# A nanobody against a DUF1353 domain-containing protein

Our target was a DUF1353 domain-containing protein.

Target sequence: MFIGNIVIDHVEGTTNSFEVVLPFRYKGKKWDVAVKGGWVSDGASVPKIFWNIFPPVAGRYLEAAILHDALYKAEILPRKECDLLFLEAMEELGVKKWKRLTMYYAVRMFGWRVWRSHKGEEVLKAREYIKVKPMKGRK

Starting nanobody, numbered sequentially along its chain: QVQLQESGGGLVQPGGSLRLSCAASGSISSSNIVGWYRQAPGKQREPVAISYGRDVTDYAEPVKGRFTISRDNAQNKVYLQMNSLKPEDTAVYYCWLLNLARGTQSWGQGTQVTVSS

Modelled complex:
């Protein structure tokens, strides 16, 4: 469940970069994720598939993609757990089943390339903005 | 770019069966997502059946239990077995391939399926 209004800005002069303007939170089935304001998603975890199969309309899955990019960059969870959170978040945003499954399997098959490309410095910087804790004990 | 060619369409009575075939000009691998779409007159093209890999498939609700997608990667073919056909299944059926490694997609030219008494 996304908590609060998600406010993001496209970064001028870029194709897929978005700034998280206001902090947001996602409470999933297993994980509670918080992203601080000021973090910039470079869209690297989002396959070109979004632009080739699902033309930009409304942008509802954009919030799930930013969450996924944040989780990938911070590398706090195993990659599979990040991909499951992506699928869960898309479902909550009302993304049609065939679209969310297509995107999920795309990142399952090819997300390791982006994951392996992160520099340790980038990961440490991302962890200043991105916090993850278990939902177990649910409070 | 992979070229796709559908076959097996035609006229069939309600309750009948058809098997659509899609031949690909290049290799189909486990990294390809393949599927079938259809477009009825005056409507938008919609997904019917999608294979996300060897064991994972998804079907549109109106066709669940009646249609089965399968693939033969060795022969570079994708199939759609259509059983218990209804007049509302009348449409042009398109083969679709998504190459995840390249981020590209391919469409066939379509094959007409007409279900009418």
């Amino acid at each position: 469940m996304f908590i609060g209004n998600i406010v993001i800005d496209h970064v001028e002069g870029t194709t897929n970069s978005f700034e998280v303007v206001l902090p947001f939170r996602y409470k999933g089935k297993k994980w509670d994720v918080a992203v601080k304001g000021g973090w910039v998603s470079d869209g690297a975890s989002v396959p070109k598939i979004f632009w080739n199969i699902f033309p930009p309309v409304a942008g509802r899955y954009l919030e799930a993609a930013i969450l996924h990019d944040a989780l990938y960059k911070a590398e706090i969870l195993p990659r599979k757990e990040c991909d499951l959170l992506f699928l869960e978040a898309m479902e909550e945003l009302g993304v049609k089943k065939w679209k969310r499954l297509t995107m999920y399997y795309a990142v399952r098959m090819f997300g390791w390339r982006v994951w392996r490309s992160h520099k340790g410095e980038e990961v440490l910087k991302a962890r200043e903005y991105i916090k993850v804790k278990p939902m177990k004990g649910r409070k | 770019q992979v070229q796709l060619q559908e076959s097996g369409g035609g006229l069939v009575q309600p309750g009948g069966s058809l098997r659509l075939s899609c031949a690909a000009s290049g290799s189909i691998s486990s990294s390809n997502i393949v599927g079938w779409y259809r477009q009825a007159p005056g409507k938008q093209r919609e997904p019917v059946a999608i294979s996300y890999g060897r064991d994972v498939t998804d079907y549109a609700e109106p066709v669940k239990g009646r249609f089965t997608i399968s693939r033969d990667n060795a022969q570079n073919k994708v199939y759609l077995q259509m059983n218990s056909l209804k007049p509302e299944d009348t449409a042009v059926y398109y083969c679709w391939l998504l190459n995840l490694a390249r981020g590209t997609q391919s469409w066939g030219q379509g094959t007409q399926v007409t279900v009418s008494s």

Every structure and every shift in binding here was computed, and none was confirmed by measurement.

## A CDR2 salt bridge and the CDR3 loop

We began with D58N, and predicted affinity for the target was essentially unchanged. In the binder's CDR2, Asp58 had formed a salt bridge with target Lys97 and rested against target Leu101. Neutral asparagine kept only the Leu101 contact, and binder Tyr52 also lost its hydrogen bond to the backbone of target Trp98. Apparently neither polar link was essential. The starting design remained the parent, the best design so far.

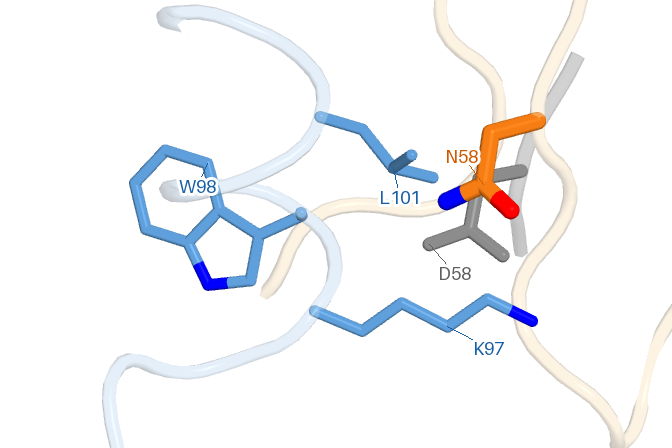
D58N beside target Lys97, Trp98 and Leu101, with the old side chain gray, the new one orange and the target's residues blue. These views use one predicted model apiece and draw its polar contacts as dashes; the discussion ignores those that don't recur across predictions.

The A101G change was predicted to be neutral for binding. Ala101, in CDR3, had laid its methyl group against target Phe110, which glycine only grazed. That small contact seemed to be worth little, and the parent stayed.

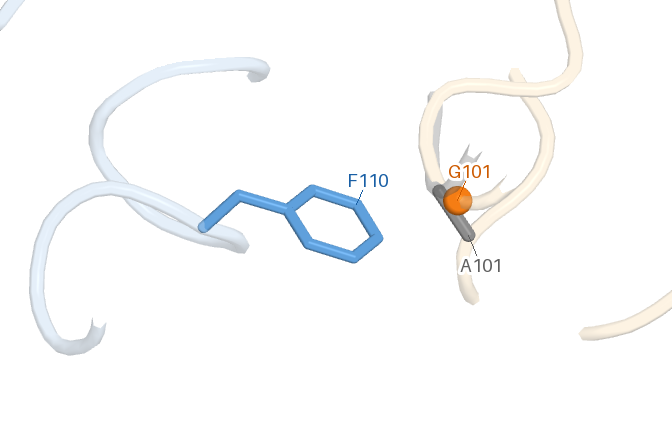
A101G next to target Phe110.

With W96G, modelled binding weakened sharply. Binder Trp96, at the base of CDR3, had made no lasting contact with the target, yet the variant could not be placed reliably. The contacts did not explain this; perhaps the large ring supported the loop's shape.

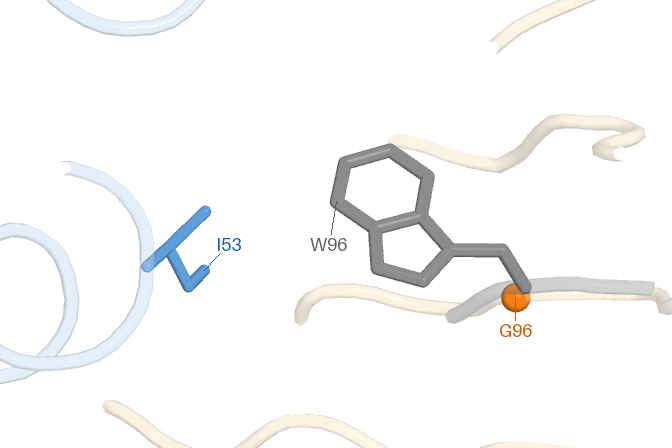
W96G shown with target Ile53.

The Q105N variant was set against the parent, and its computed binding was about the same. Gln105 in CDR3 had only brushed target Ile53, and the shorter amide did likewise. The replacement was not kept.

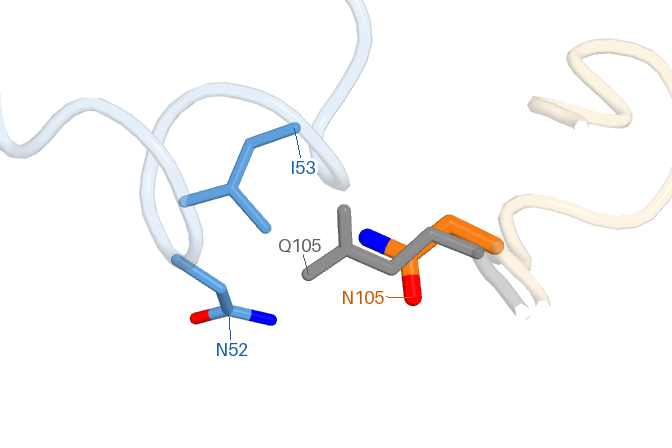
Q105N with target Asn52 and Ile53.

## CDR2 and CDR3 along the target's helices

Predicted affinity after I50V + Y52F + D58E + L100Q was reduced. In CDR2, the shorter Val50 no longer reached target Trp98. Phe52 kept the ring's contacts with target Leu101, Thr102 and Tyr105, but lacked the hydroxyl for the bond to the Trp98 backbone, while Glu58 preserved the salt bridge. In CDR3, polar Gln100 still met target Ala106 and Phe110 but gave up Met109. Thinner hydrophobic packing was a plausible cause, though we could not blame any one replacement.

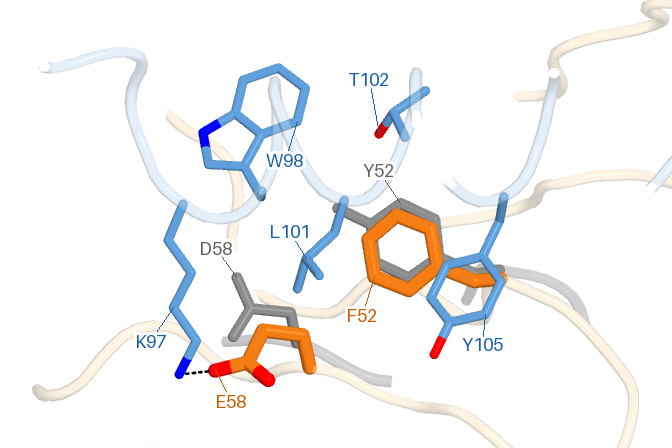
Y52F and D58E with target Lys97, Trp98, Leu101, Thr102 and Tyr105.

The next step, D58S + G103H + T104Y + Q105S, hurt predicted binding. Binder Ser58 lost the salt bridge and only skimmed target Trp98 and Leu101. The three new CDR3 residues each made glancing contact with target Ile49, which may have been a poor trade for the firmer contacts of Asp58. Still, the bridge had gone in D58N at no clear cost, so its loss alone was an unlikely explanation.

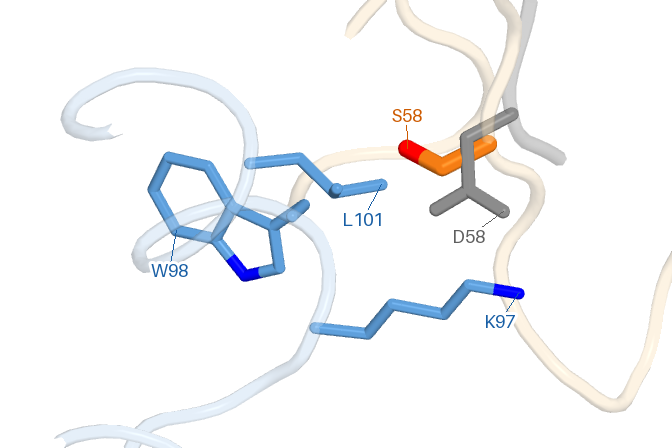
D58S with target Lys97, Trp98 and Leu101.

With L100D, computed binding fell steeply. Binder Leu100 had nestled against target Ala106, Met109 and Phe110, and with aspartate no dependable complex emerged. Think of what that patch offers a carboxylate: nonpolar side chains, with nothing to replace the water it must shed. That mismatch probably accounted for the loss.

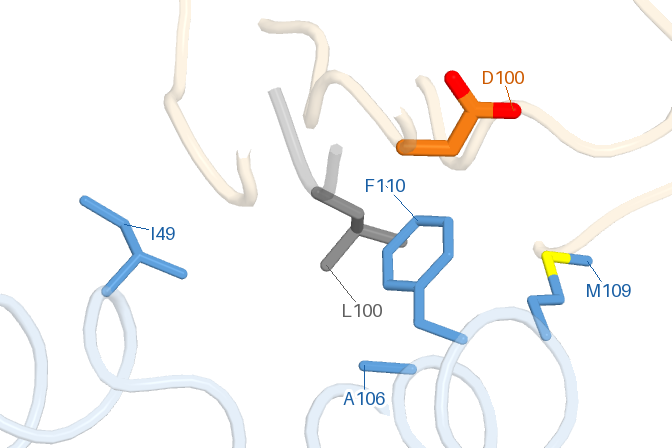
L100D with target Ile49, Ala106, Met109 and Phe110.

The Q105I variant was compared with the parent, still the starting design, and its predicted binding was far inferior. The binder's glutamine had scarcely met target Ile53, yet isoleucine left the binding mode uncertain. So faint a contact could not explain it. Since asparagine had been tolerated, the position may prefer a polar side chain, or dislike branching close to the backbone.

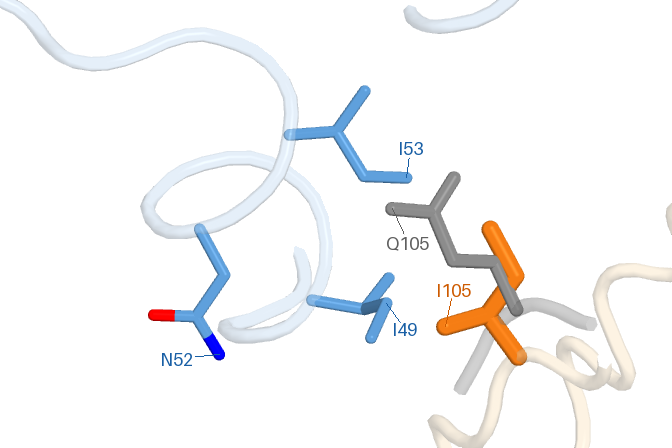
Q105I with target Ile49, Asn52 and Ile53.

Expected affinity after G103Q was improved. Gly103 in CDR3 had held no steady contact. Glutamine lay against target Ile49 and hydrogen-bonded to the backbone of target Lys48 and Ile49. Its methylene groups can cover a nonpolar surface while its amide reaches the main chain, a likely source of the gain. This variant became the parent.

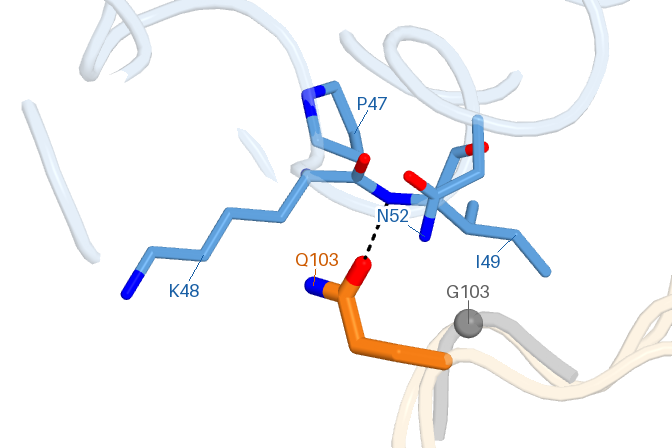
G103Q with target Pro47, Lys48, Ile49 and Asn52.

## The CDR loops around target Tyr105, Met109 and Phe110

The Y52M change badly hurt modelled binding. Methionine still touched target Leu101, Thr102 and Tyr105, but the hydrogen bond to the Trp98 backbone disappeared. The effect also spread: binder Ile33 came away from target Met109, and binder Val56 from target Tyr105. Because that hydrogen bond had been dispensable in the first step, the rigid ring probably mattered more, perhaps by seating the neighbouring residues.

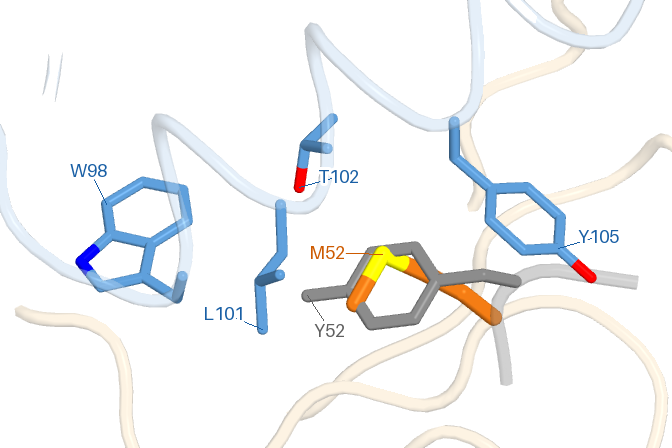
Y52M with target Trp98, Leu101, Thr102 and Tyr105.

With S31Y + N32S + Y59H + L98I, predicted binding improved. In CDR1, Ser31 had met only target Phe110, whereas tyrosine covered Met109 as well. Binder positions 32 and 59 had no steady contact before or after, and binder Ile98 kept target Ile49 but let go of Phe50. Elsewhere, binder Ile33 gained target Ala106, and binder Leu100 gained target Met109. Fuller coverage of this hydrophobic patch may have helped, although no replacement was tested alone. All four passed into the new parent.

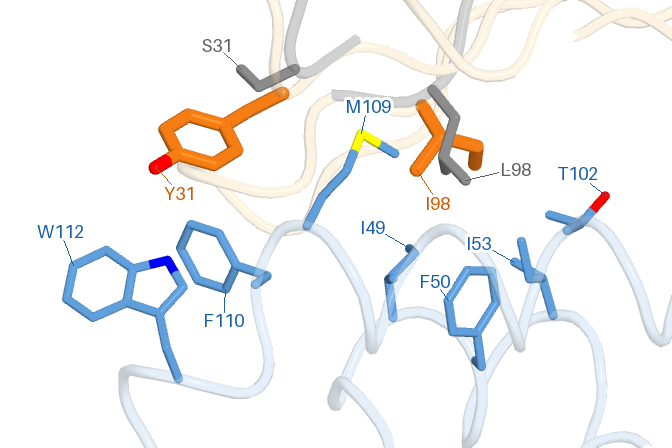
S31Y and L98I with target Ile49, Phe50, Ile53, Thr102, Met109, Phe110 and Trp112.

Set against that parent, the S30D + Y31R + Y52V + L100F variant was far inferior in computed binding. It gave no trustworthy complex, so we had only the old contacts to reason from. Two charges arrived where the binder had approached target Met109, the ring at binder position 52 vanished, and a bulkier residue replaced the leucine fitted against target Phe50, Ala106, Met109 and Phe110. Any of these could have contributed.

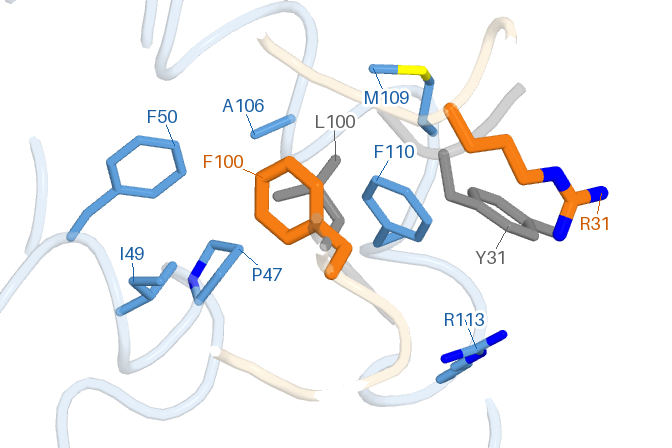
L100F and Y31R with target Pro47, Ile49, Phe50, Ala106, Met109, Phe110 and Arg113.

Predicted affinity after S30L + Y31M + I50Y + A101W was reduced. Binder Leu30 grazed target Met109, as serine had, and binder Tyr50 stayed on target Trp98. Binder Met31 kept target Met109 but exchanged Phe110 for Trp112, while binder Trp101 spread across target Phe110, Trp112 and Arg113. Notice that touching more of the target did not make a better design. The contacts singled out no culprit.

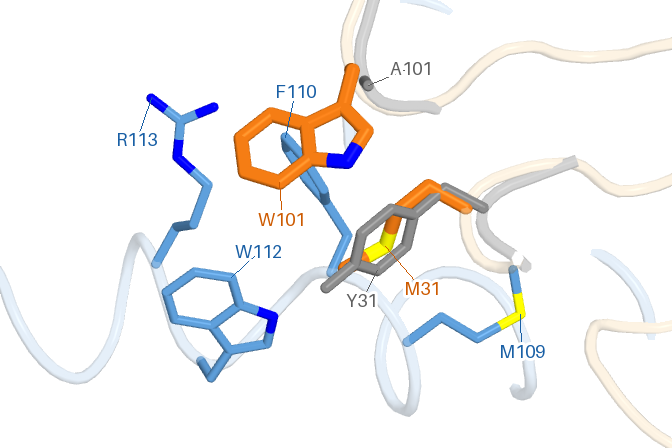
Y31M and A101W with target Met109, Phe110, Trp112 and Arg113.

The Y52K change was predicted to hurt binding severely. The binder's tyrosine had lain across target Leu101, Thr102 and Tyr105, and with lysine no reliable arrangement was found. Like methionine, lysine is flexible and has no flat ring, and it also brings a charge to a largely nonpolar surface. This strengthened the case for an aromatic residue here.

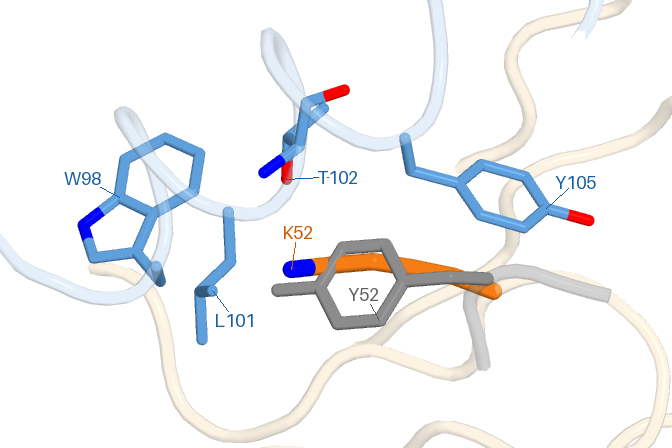
Y52K with target Trp98, Leu101, Thr102 and Tyr105.

With G53T, modelled binding improved. Gly53 in CDR2 had made no stable contact, whereas threonine settled against target Tyr105 and Met109. A small side chain seemed to fill unused space, outweighing the contact that binder Asp58 lost with target Leu101. The replacement was carried forward.

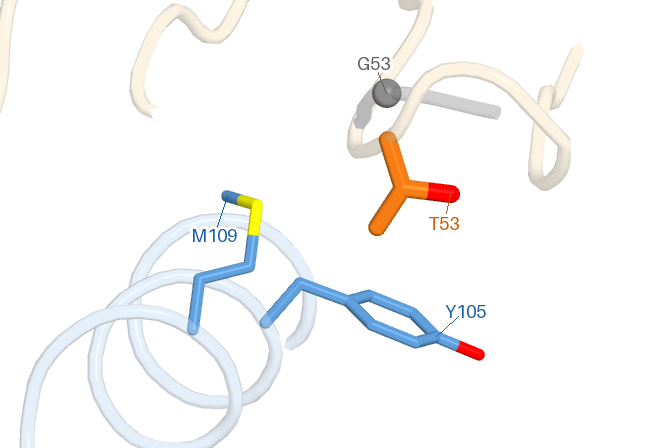
G53T with target Tyr105 and Met109.

The A101V variant was set against this parent, and its predicted binding was practically indistinguishable. Valine leaned on target Phe110 just as alanine had. Together with the earlier glycine, this suggested a position tolerant of small residues. The parent kept its alanine.

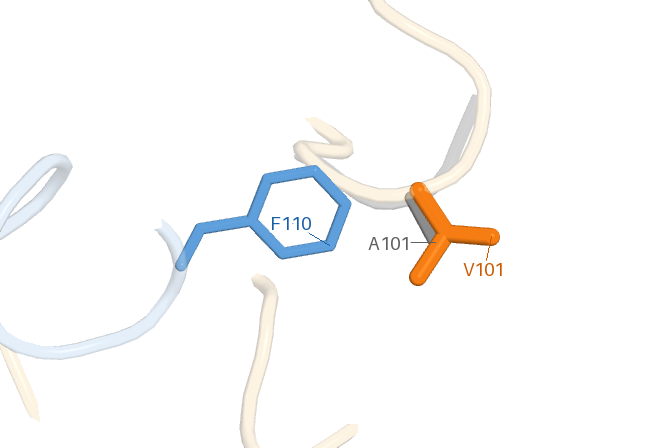
A101V next to target Phe110.

## The whole interface

The best design carried S31Y + N32S + G53T + Y59H + L98I + G103Q. Its interface was modelled with confidence, and its predicted binding was far better than that of the start.

Final nanobody: QVQLQESGGGLVQPGGSLRLSCAASGSISSYSIVGWYRQAPGKQREPVAISYTRDVTDHAEPVKGRFTISRDNAQNKVYLQMNSLKPEDTAVYYCWLINLARQTQSWGQGTQVTVSS

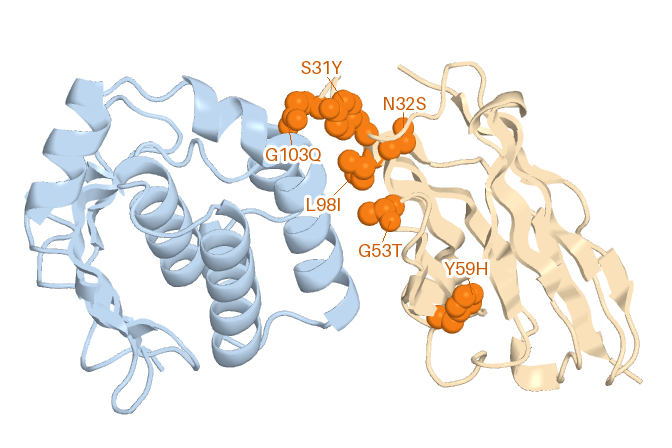
The final complex, with the target pale blue, the binder pale orange and the side chains that differ from the start as orange spheres.

So what did this target want? The predictions favored nonpolar coverage of its helical surface. That meant an aromatic ring at binder position 52, against target Leu101, Thr102 and Tyr105, and leucine at binder position 100, against target Phe50, Ala106, Met109 and Phe110. Binder Thr53 and Ile33 extended that coverage, as did Tyr31, which arrived in a group and in the final model also hydrogen-bonded to target Trp112. Binder Tyr37, Pro47 and Ile50 gathered around target Trp98.

Among polar contacts, the predictions favored glutamine at binder position 103, reaching the backbone of target Lys48 and Ile49, while the salt bridge from binder Asp58 appeared optional. In the binder, they argued against aspartate at 100, flexible chains in place of Tyr52, isoleucine at 105, and glycine in place of Trp96, even though those last two positions had little or no contact with the target when they were tested.